The target is a lipocalin-like domain-containing protein from Pseudomonadota bacteria, possibly just one domain of it. Its site spans several strands, neighboring loops and a short helical stretch, mixing hydrophobic and charged side chains.

Target sequence: MTLVGAWLVDETDELALARLGNVLLEFDESGGLRYTIREHDKRQIINLRYRVEGSTIVTDQPSAPQVERTQFSFAEDGVLTLAFGGIPYRFVRAPGS

Starting binder, a nanobody: DVQLVESGGGLVHPGGSLRLSCAASGRTASSPTMGWFRQAPGKDREFVAAITWSGGNTYYADSVQGRFTISRDNDKNSVYLQMNSLKPEDTAVYYCAAHTQWFLSPKAEGYEYWGRGTQVTVSS

The predicted pose of the binder on its target:
């Protein structure tokens, strides 16, 4: 399983929908991560850099002094789990990704 | 300890302007995401605006788009909300919020830290 591709919040994960909302994550092969908030017919895109260290996604923002670390795993059904603040949130591959 | 302290609220006539400030300390001083929410009497708390640490990514509720501007000054550990063209429906207690994770959320449940709020009243 690979992070590369597009992921949507799993609609069955009620906590993820409540805390994150309608989010799309796009990991590219070059270390780019695009985070898209999709609400009320508008989209807001946040561009980040990422790298993988074991089971950890390390993200940074070029103009910020801090690095964020997020544990991740893949379930048997191919669902991506991201642990924000130690809380697992479920993401499914977007159609056509 | 963690503190978010809002200031700059007050009474203003319709069409007027206010600038809210939120000073962050402790764990929130370098939070990746900070935002503003508001709660009018008898209503649920609603999202107003959010900004990332870099200041390059902002998100606004439709009801304030074009009238409000969120900004931050990382040297002063502060986030600001410039509110222009104020309307009576903007009357609310405004809350500063922070989250220590990199995601940006329009949902109140996505924020870990909250200030006590500052009252904004838009009235004739």
């Amino acid at each position: 399983m690979t992070l590369v591709g597009a992921w949507l919040v799993d609609e069955t994960d009620e906590l993820a929908l409540a805390r994150l909302g309608n989010v799309l994550l796009e990991f590219d092969e070059s270390g780019g991560l695009r985070y898209t908030i999709r609400e009320h017919d508008k989209r807001q895109i946040i561009n980040l850099r990422y790298r993988v260290e074991g089971s950890t996604i390390v993200t940074d923002q070029p103009s910020a002094p801090q690095v964020e670390r997020t544990q991740f795993s893949f379930a048997e059904d191919g669902v991506l789990t991201l642990a924000f603040g130690g809380i697992p949130y479920r993401f499914v591959r977007a159609p056509g990704s | 300890d963690v503190q978010l302290v809002e200031s700059g609220g007050g009474l203003v006539h319709p069409g007027g302007s206010l600038r809210l400030s939120c000073a962050a300390s402790g764990r929130t001083a370098s939070s990746p995401t900070m935002g503003w929410f508001r709660q009018a009497p008898g209503k649920d708390r609603e999202f107003v605006a959010a900004i990332t640490w870099s200041g390059g990514n902002t998100y606004y509720a439709d009801s304030v788009q074009g009238r409000f501007t969120i900004s931050r000054d990382n040297d002063k550990n502060s986030v600001y909300l410039q509110m222009n063209s104020l309307k009576p429906e903007d009357t609310a207690v405004y809350y500063c919020a922070a989250h220590t994770q990199w995601f940006l959320s329009p949902k109140a449940e996505g924020y870990e830290y909250w200030g006590r709020g500052t009252q904004v009243t838009v009235s004739s």

Residues are numbered sequentially along each chain, without an antibody numbering scheme. All structures here are modeled, and every effect on binding is a prediction, not a measurement.

## Step 1: Position 103

Suppose the binder had arginine in place of Phe103, in CDR3. What would happen to binding? It would probably weaken. Phe103 rests against the target's Leu20, Tyr35 and Phe84, whereas the variant cannot be placed with confidence. A charge likely suits this hydrophobic patch poorly.

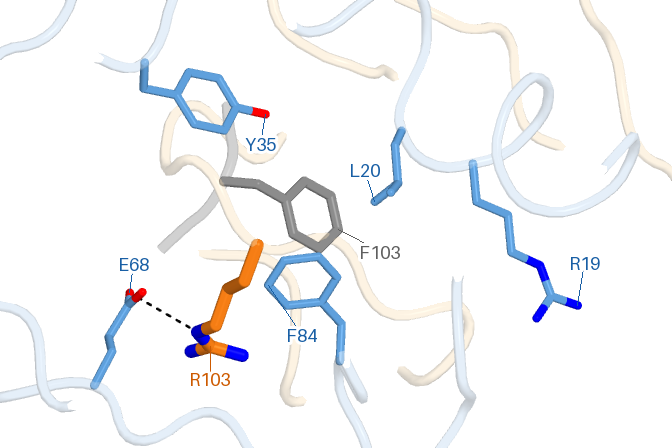
Arginine in place of Phe103 near the target's Leu20, Tyr35 and Phe84, with the old side chain gray, the new orange and target residues blue. Only one of the repeated predictions is pictured each time, with dashes for its possible hydrogen bonds; only those that persist from model to model count as bonds in the text.

## Step 2: Positions 53 and 110

How does a variant with leucine in place of Trp53 (CDR2) and alanine in place of Gly110 (CDR3) compare with the best design so far? Roughly level in predicted binding. Trp53 lies against the target's Ala64 and Pro65, while leucine only grazes Gln66. Alanine firms up a faint contact with the target's Arg19, and the binder's Ser54 gains a hydrogen bond to Gln61. These changes may offset each other. Neither substitution is kept.

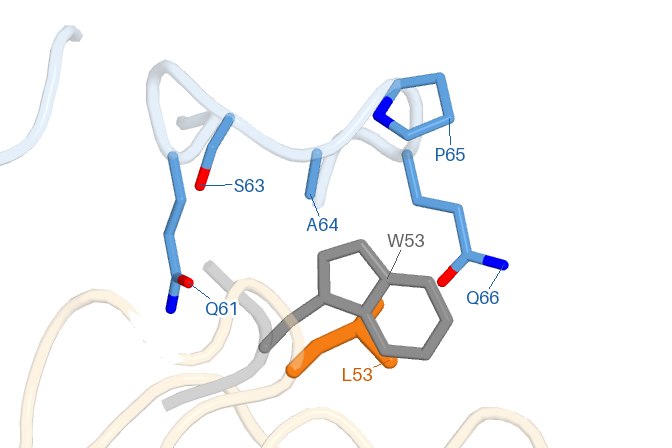
Leucine in place of Trp53 near the target's Ala64, Pro65 and Gln66.

## Step 3: Position 101

Would tyrosine in place of Gln101, in CDR3, make binding weaker or stronger? Probably neither. Glutamine already touches the target's Phe84, and the ring extends that contact to Gly85 without evident benefit. Gln101 stays.

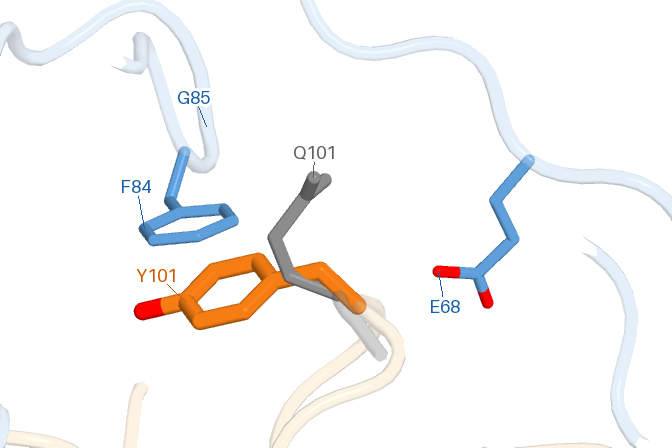
Tyrosine in place of Gln101 near the target's Phe84 and Gly85.

## Step 4: Position 110

Could glutamine in place of Gly110 cost the binder some grip? Yes, the predicted grip loosens. Glycine just brushes the target's Arg19, and glutamine leaves the binding arrangement uncertain. There may be too little room for a long side chain.

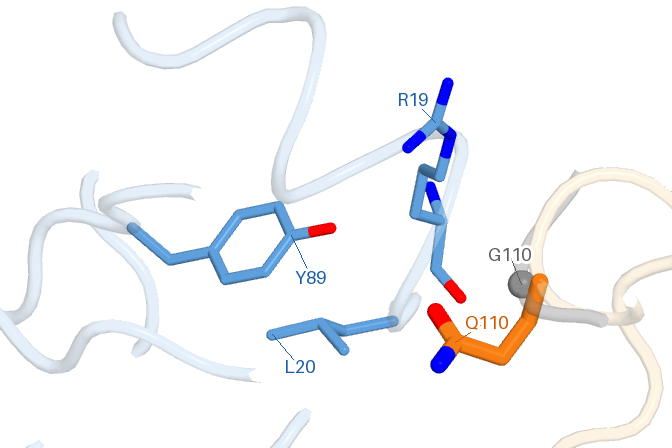
Glutamine in place of Gly110 near the target's Arg19, Leu20 and Tyr89.

## Step 5: Positions 105 and 107

Consider glycine in place of Ser105 and tyrosine in place of Lys107, both in CDR3. Do they raise, lower or preserve binding? They are predicted to lower it. Ser105 hydrogen-bonds to the backbone of the target's Arg19, and Lys107 lies along Ala18, Arg19 and Gly21. The variant yields no reliable complex. Losing either the hydroxyl or the flexible, charged chain could be responsible.

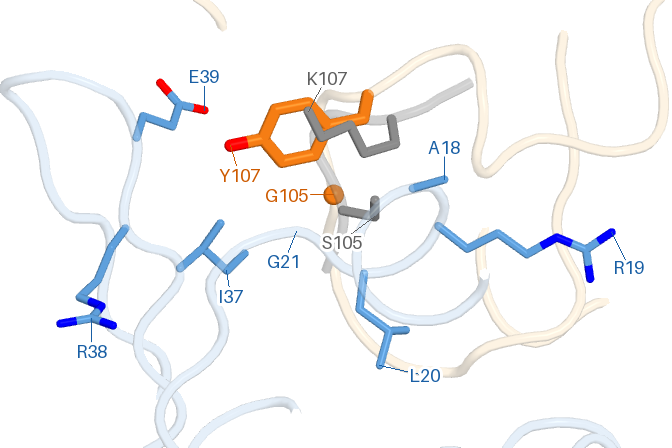
Glycine in place of Ser105 and tyrosine in place of Lys107 near the target's Ala18, Arg19 and Gly21.

## Step 6: Position 54

What is the net effect of threonine in place of Ser54, in CDR2? Essentially none is predicted. Serine skims the target's Gln61 and Ser63, and threonine skims Pro62, suggesting a peripheral position. The binder's Leu104 also loses contact with Ile37. The starting design remains the best so far.

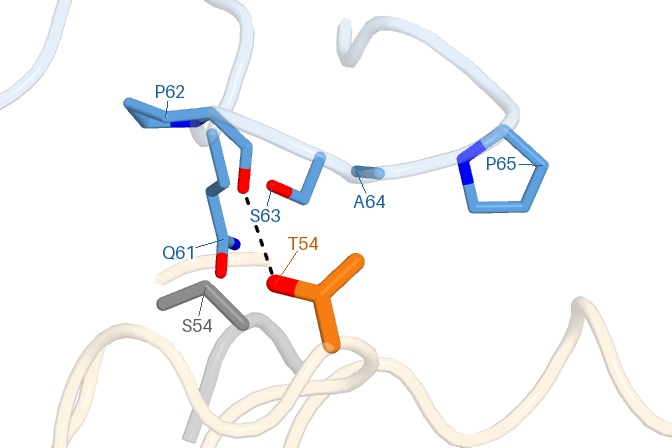
Threonine in place of Ser54 near the target's Gln61, Pro62 and Ser63.

## Step 7: Position 57

Suppose CDR2 had leucine in place of Asn57. What would happen to binding? It would likely weaken. Asparagine sits against the target's Ile46, a seemingly natural partner for leucine, yet the variant finds no dependable placement. That contact does not explain the loss.

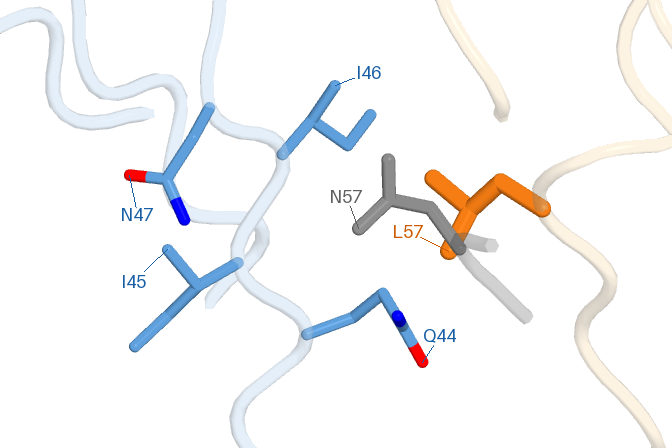
Leucine in place of Asn57 near the target's Gln44 and Ile46.

## Step 8: Position 52

How does arginine in place of Thr52, in CDR2, stack up against the best design so far? Ahead of it in predicted binding. Threonine touches the target's Ile46, while the longer, positive arginine reaches Glu68 and forms a salt bridge. This plausibly outweighs the contact lost between the binder's Trp53 and Ala64. Arg52 is carried forward.

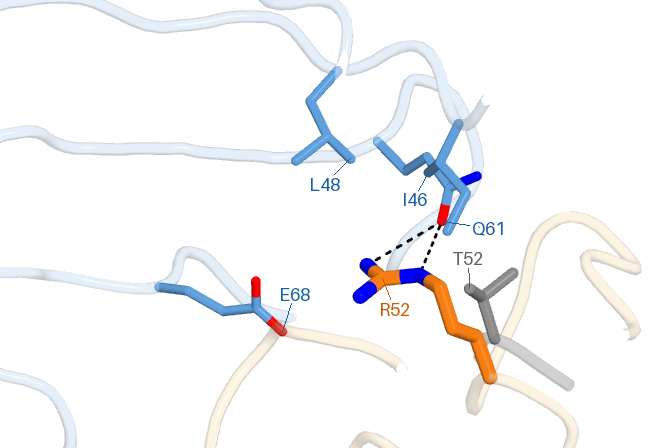
Arginine in place of Thr52 near the target's Ile46, Gln61 and Glu68.

## Step 9: Position 105

Would threonine in place of Ser105 make binding weaker or stronger? Stronger, most likely. Threonine keeps serine's hydrogen bond to the target's Arg19 backbone and adds another to Leu20's, perhaps because its branch steadies the hydroxyl. Elsewhere, the backbone of the binder's Gly55 bonds to Gln61, while Pro106 leaves Ile37. Thr105 is kept.

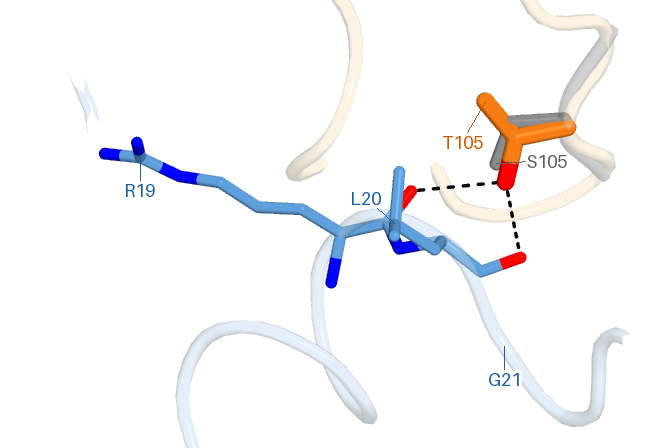
Threonine in place of Ser105 near the target's Arg19, Leu20 and Gly21.

## Step 10: Position 57

With Arg52 and Thr105 present, could leucine in place of Asn57 cost some grip? Yes, the predicted grip loosens greatly. Asn57 now hydrogen-bonds to the target's Gln61, whereas leucine retains only the Ile46 contact. The binder also loses Gly55's bond to Gln61, Pro106's contact with Glu39 and Lys107's salt bridge to Glu39. A polar group here seems to support the wider interface.

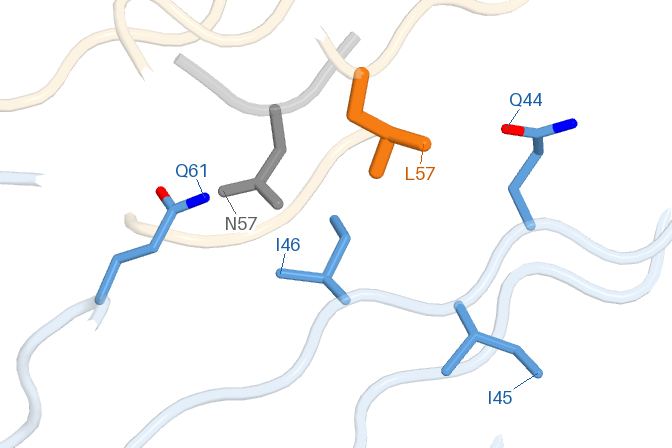
Leucine in place of Asn57 near the target's Ile46 and Gln61.

## Step 11: Position 52

Consider lysine in place of Arg52. Does it raise, lower or preserve binding? It probably lowers it. Lysine keeps the salt bridge to the target's Glu68 and leans on Gln61, and the binder's Pro106 regains Ile37. However, Gly55 and Asn57 lose their hydrogen bonds to Gln61. Charge alone appears insufficient, and arginine's broad tip may fit these neighbors better.

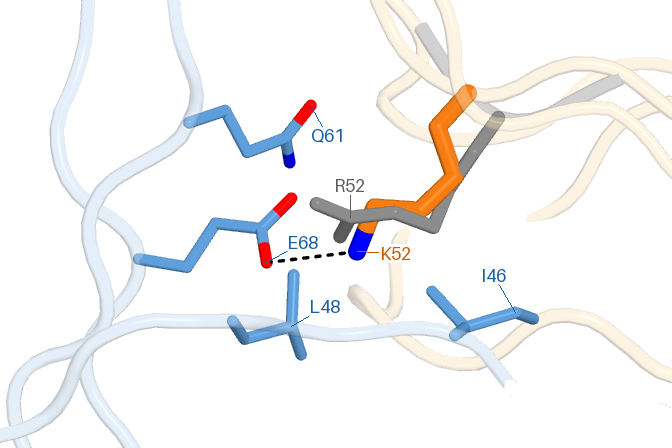
Lysine in place of Arg52 near the target's Gln61 and Glu68.

## Step 12: Positions 57 and 104

What is the net effect of phenylalanine in place of Asn57 and serine in place of CDR3's Leu104? A predicted loss in binding. Phenylalanine covers the target's Ile37, Gln44 and Ile46, but the bonds from positions 55 and 57 to Gln61 disappear. Serine keeps leucine's backbone hydrogen bond to Tyr35 but gives up Ile37 and Ile46. Extra packing by the binder's Trp53 and Trp102 apparently cannot compensate, and either substitution could be the cause.

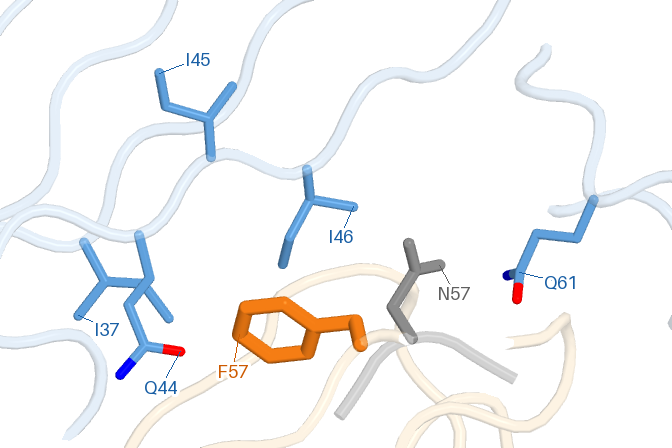
Phenylalanine in place of Asn57 near the target's Ile37, Gln44 and Ile46.

## Step 13: Position 103

Suppose the binder had valine in place of Phe103. What would happen to binding? It would probably weaken. Valine touches the target's Tyr35 and Phe84 but misses Leu20, and seems too small for the patch. The binder's Ser54 settles against Gln61, while Arg52's salt bridge and the Gly55 and Asn57 bonds to Gln61 vanish.

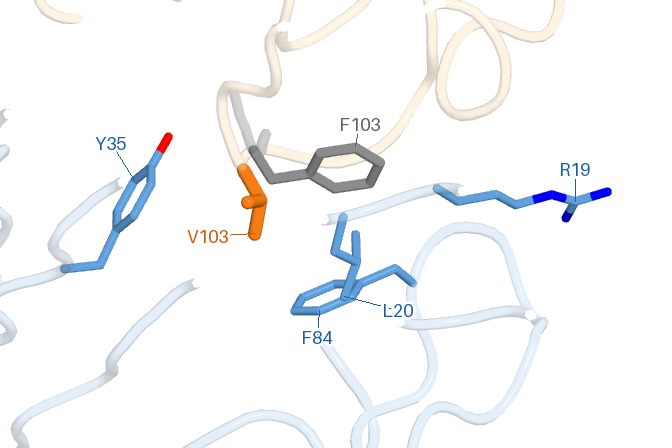
Valine in place of Phe103 near the target's Leu20, Tyr35 and Phe84.

## Step 14: Positions 32 and 57

How does a variant with arginine in place of Pro32 (CDR1) and aspartate in place of Asn57 compare with the best design so far? Ahead of it in predicted binding. The contacts do not show why. Neither residue at position 32 steadily touches the target, and aspartate keeps Ile46 but drops the bond to Gln61. Salt bridges from the binder's Arg52 to Glu68 and Asp62 to Lys42 also go. Both substitutions are carried forward, with neither individually credited.

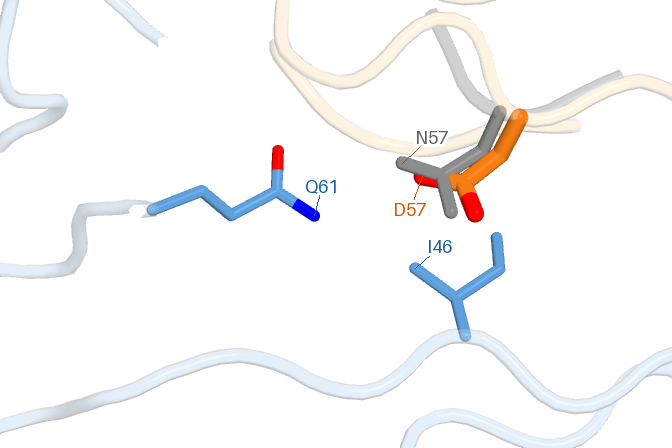
Aspartate in place of Asn57 near the target's Ile46 and Gln61.

## Step 15: Position 104

Would isoleucine in place of Leu104 make binding weaker or stronger? Weaker, most likely. Both bond through their backbone to the target's Tyr35 and touch Ile37 and Ile46. The binder's Trp102 gains Leu33, while Gln101 loses Gly85. Such similar contacts explain little, though branching nearer the backbone may strain the loop.

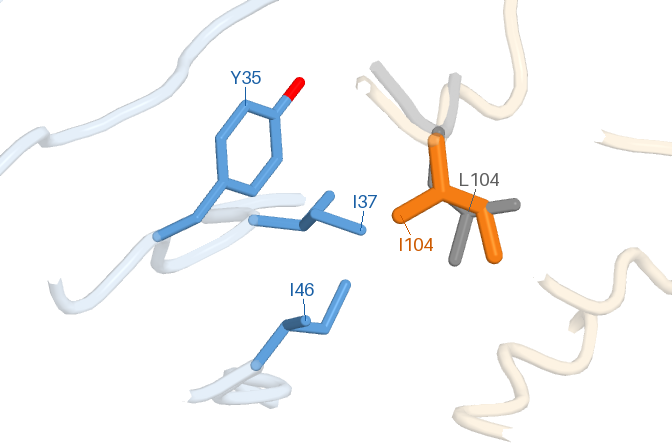
Isoleucine in place of Leu104 near the target's Tyr35, Ile37 and Ile46.

## Step 16: Position 112

Could aspartate in place of Glu112, in CDR3, cost some grip? No, the predicted grip tightens. Glutamate has no lasting target contact, whereas aspartate forms a salt bridge with the target's Arg19. The binder's Glu109 adds a backbone hydrogen bond to that arginine. The shorter chain presumably positions the same charge better. Asp112 is kept.

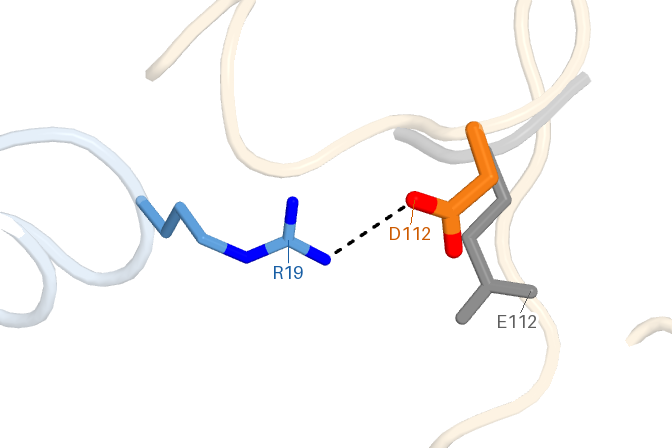
Aspartate in place of Glu112 near the target's Arg19.

## Step 17: Position 103

Consider leucine in place of Phe103. Does it raise, lower or preserve binding? It is predicted to lower it sharply. Like valine, leucine keeps the target's Tyr35 and Phe84 but misses Leu20. The binder's Thr105 also stops packing against Leu20, and Gln101 leaves Gly85. Spanning this patch seems to take a broad ring as well as hydrophobicity.

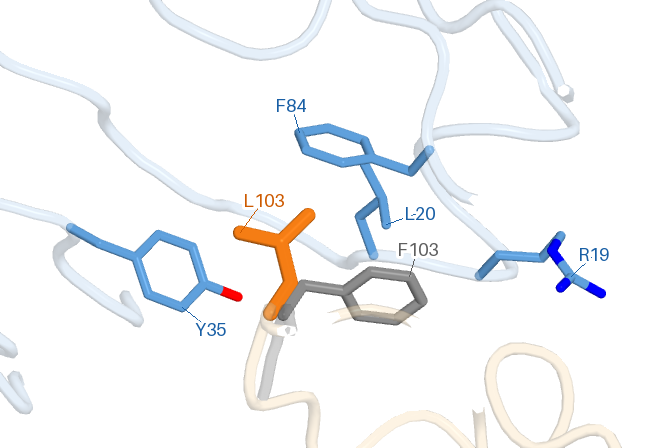
Leucine in place of Phe103 near the target's Leu20, Tyr35 and Phe84.

## Step 18: Position 110

What is the net effect of glutamate in place of Gly110? A large predicted loss in binding. Glycine lightly touches the target's Ala18 and Arg19, and glutamate leaves no trustworthy binding arrangement, despite that nearby positive charge. As with glutamine, crowding is a plausible cause.

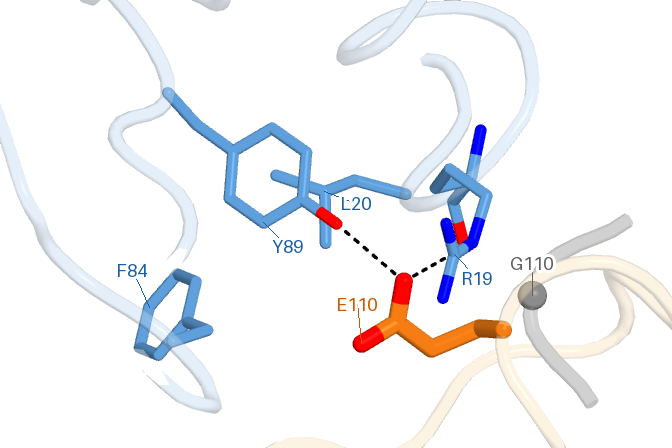
Glutamate in place of Gly110 near the target's Arg19, Leu20 and Phe84.

## What this target wants

The best design overall comes from step 16 and carries Arg32, Arg52, Asp57, Thr105 and Asp112. Its predicted binding is far better than the starting design's, and its interface is modeled with confidence.

Final sequence: DVQLVESGGGLVHPGGSLRLSCAASGRTASSRTMGWFRQAPGKDREFVAAIRWSGGDTYYADSVQGRFTISRDNDKNSVYLQMNSLKPEDTAVYYCAAHTQWFLTPKAEGYDYWGRGTQVTVSS

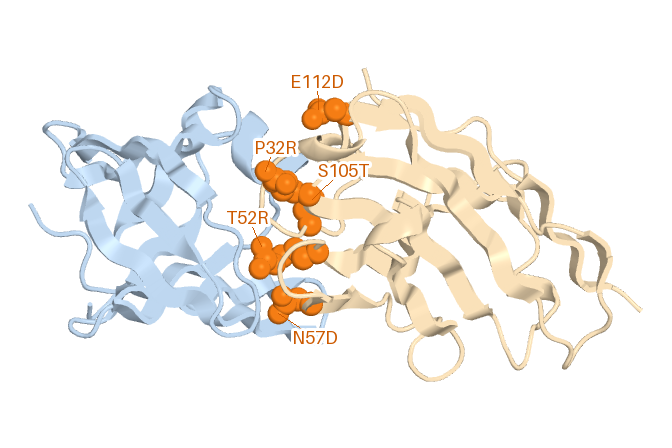
The final complex, with the target pale blue, the binder pale orange and the substituted side chains as orange spheres.

The predictions favor a hydrophobic CDR3 core: phenylalanine at 103 across the target's Leu20, Tyr35 and Phe84, and leucine at 104 against Ile37 and Ile46. The binder's Trp102, never varied, packs on Tyr35, Leu48 and Phe84 and hydrogen-bonds to Thr70.

Around that core, they favor threonine at 105 for the backbone of the target's Arg19 and Leu20, aspartate at 112 for Arg19's charge, arginine at 52 and a small polar residue at 57. In the final model, the binder's Arg52 and Asp57 both touch Ile46 and bond to Gln61, while Arg32 pairs with Glu68 and Lys107 with Glu39. Its unchanged Thr58, Tyr59 and Tyr60 hold the target's strand around Lys42 and Gln44.

The predictions argue against smaller or charged replacements at binder position 103, isoleucine at 104, lysine at 52, hydrophobic residues at 57 and long side chains at 110.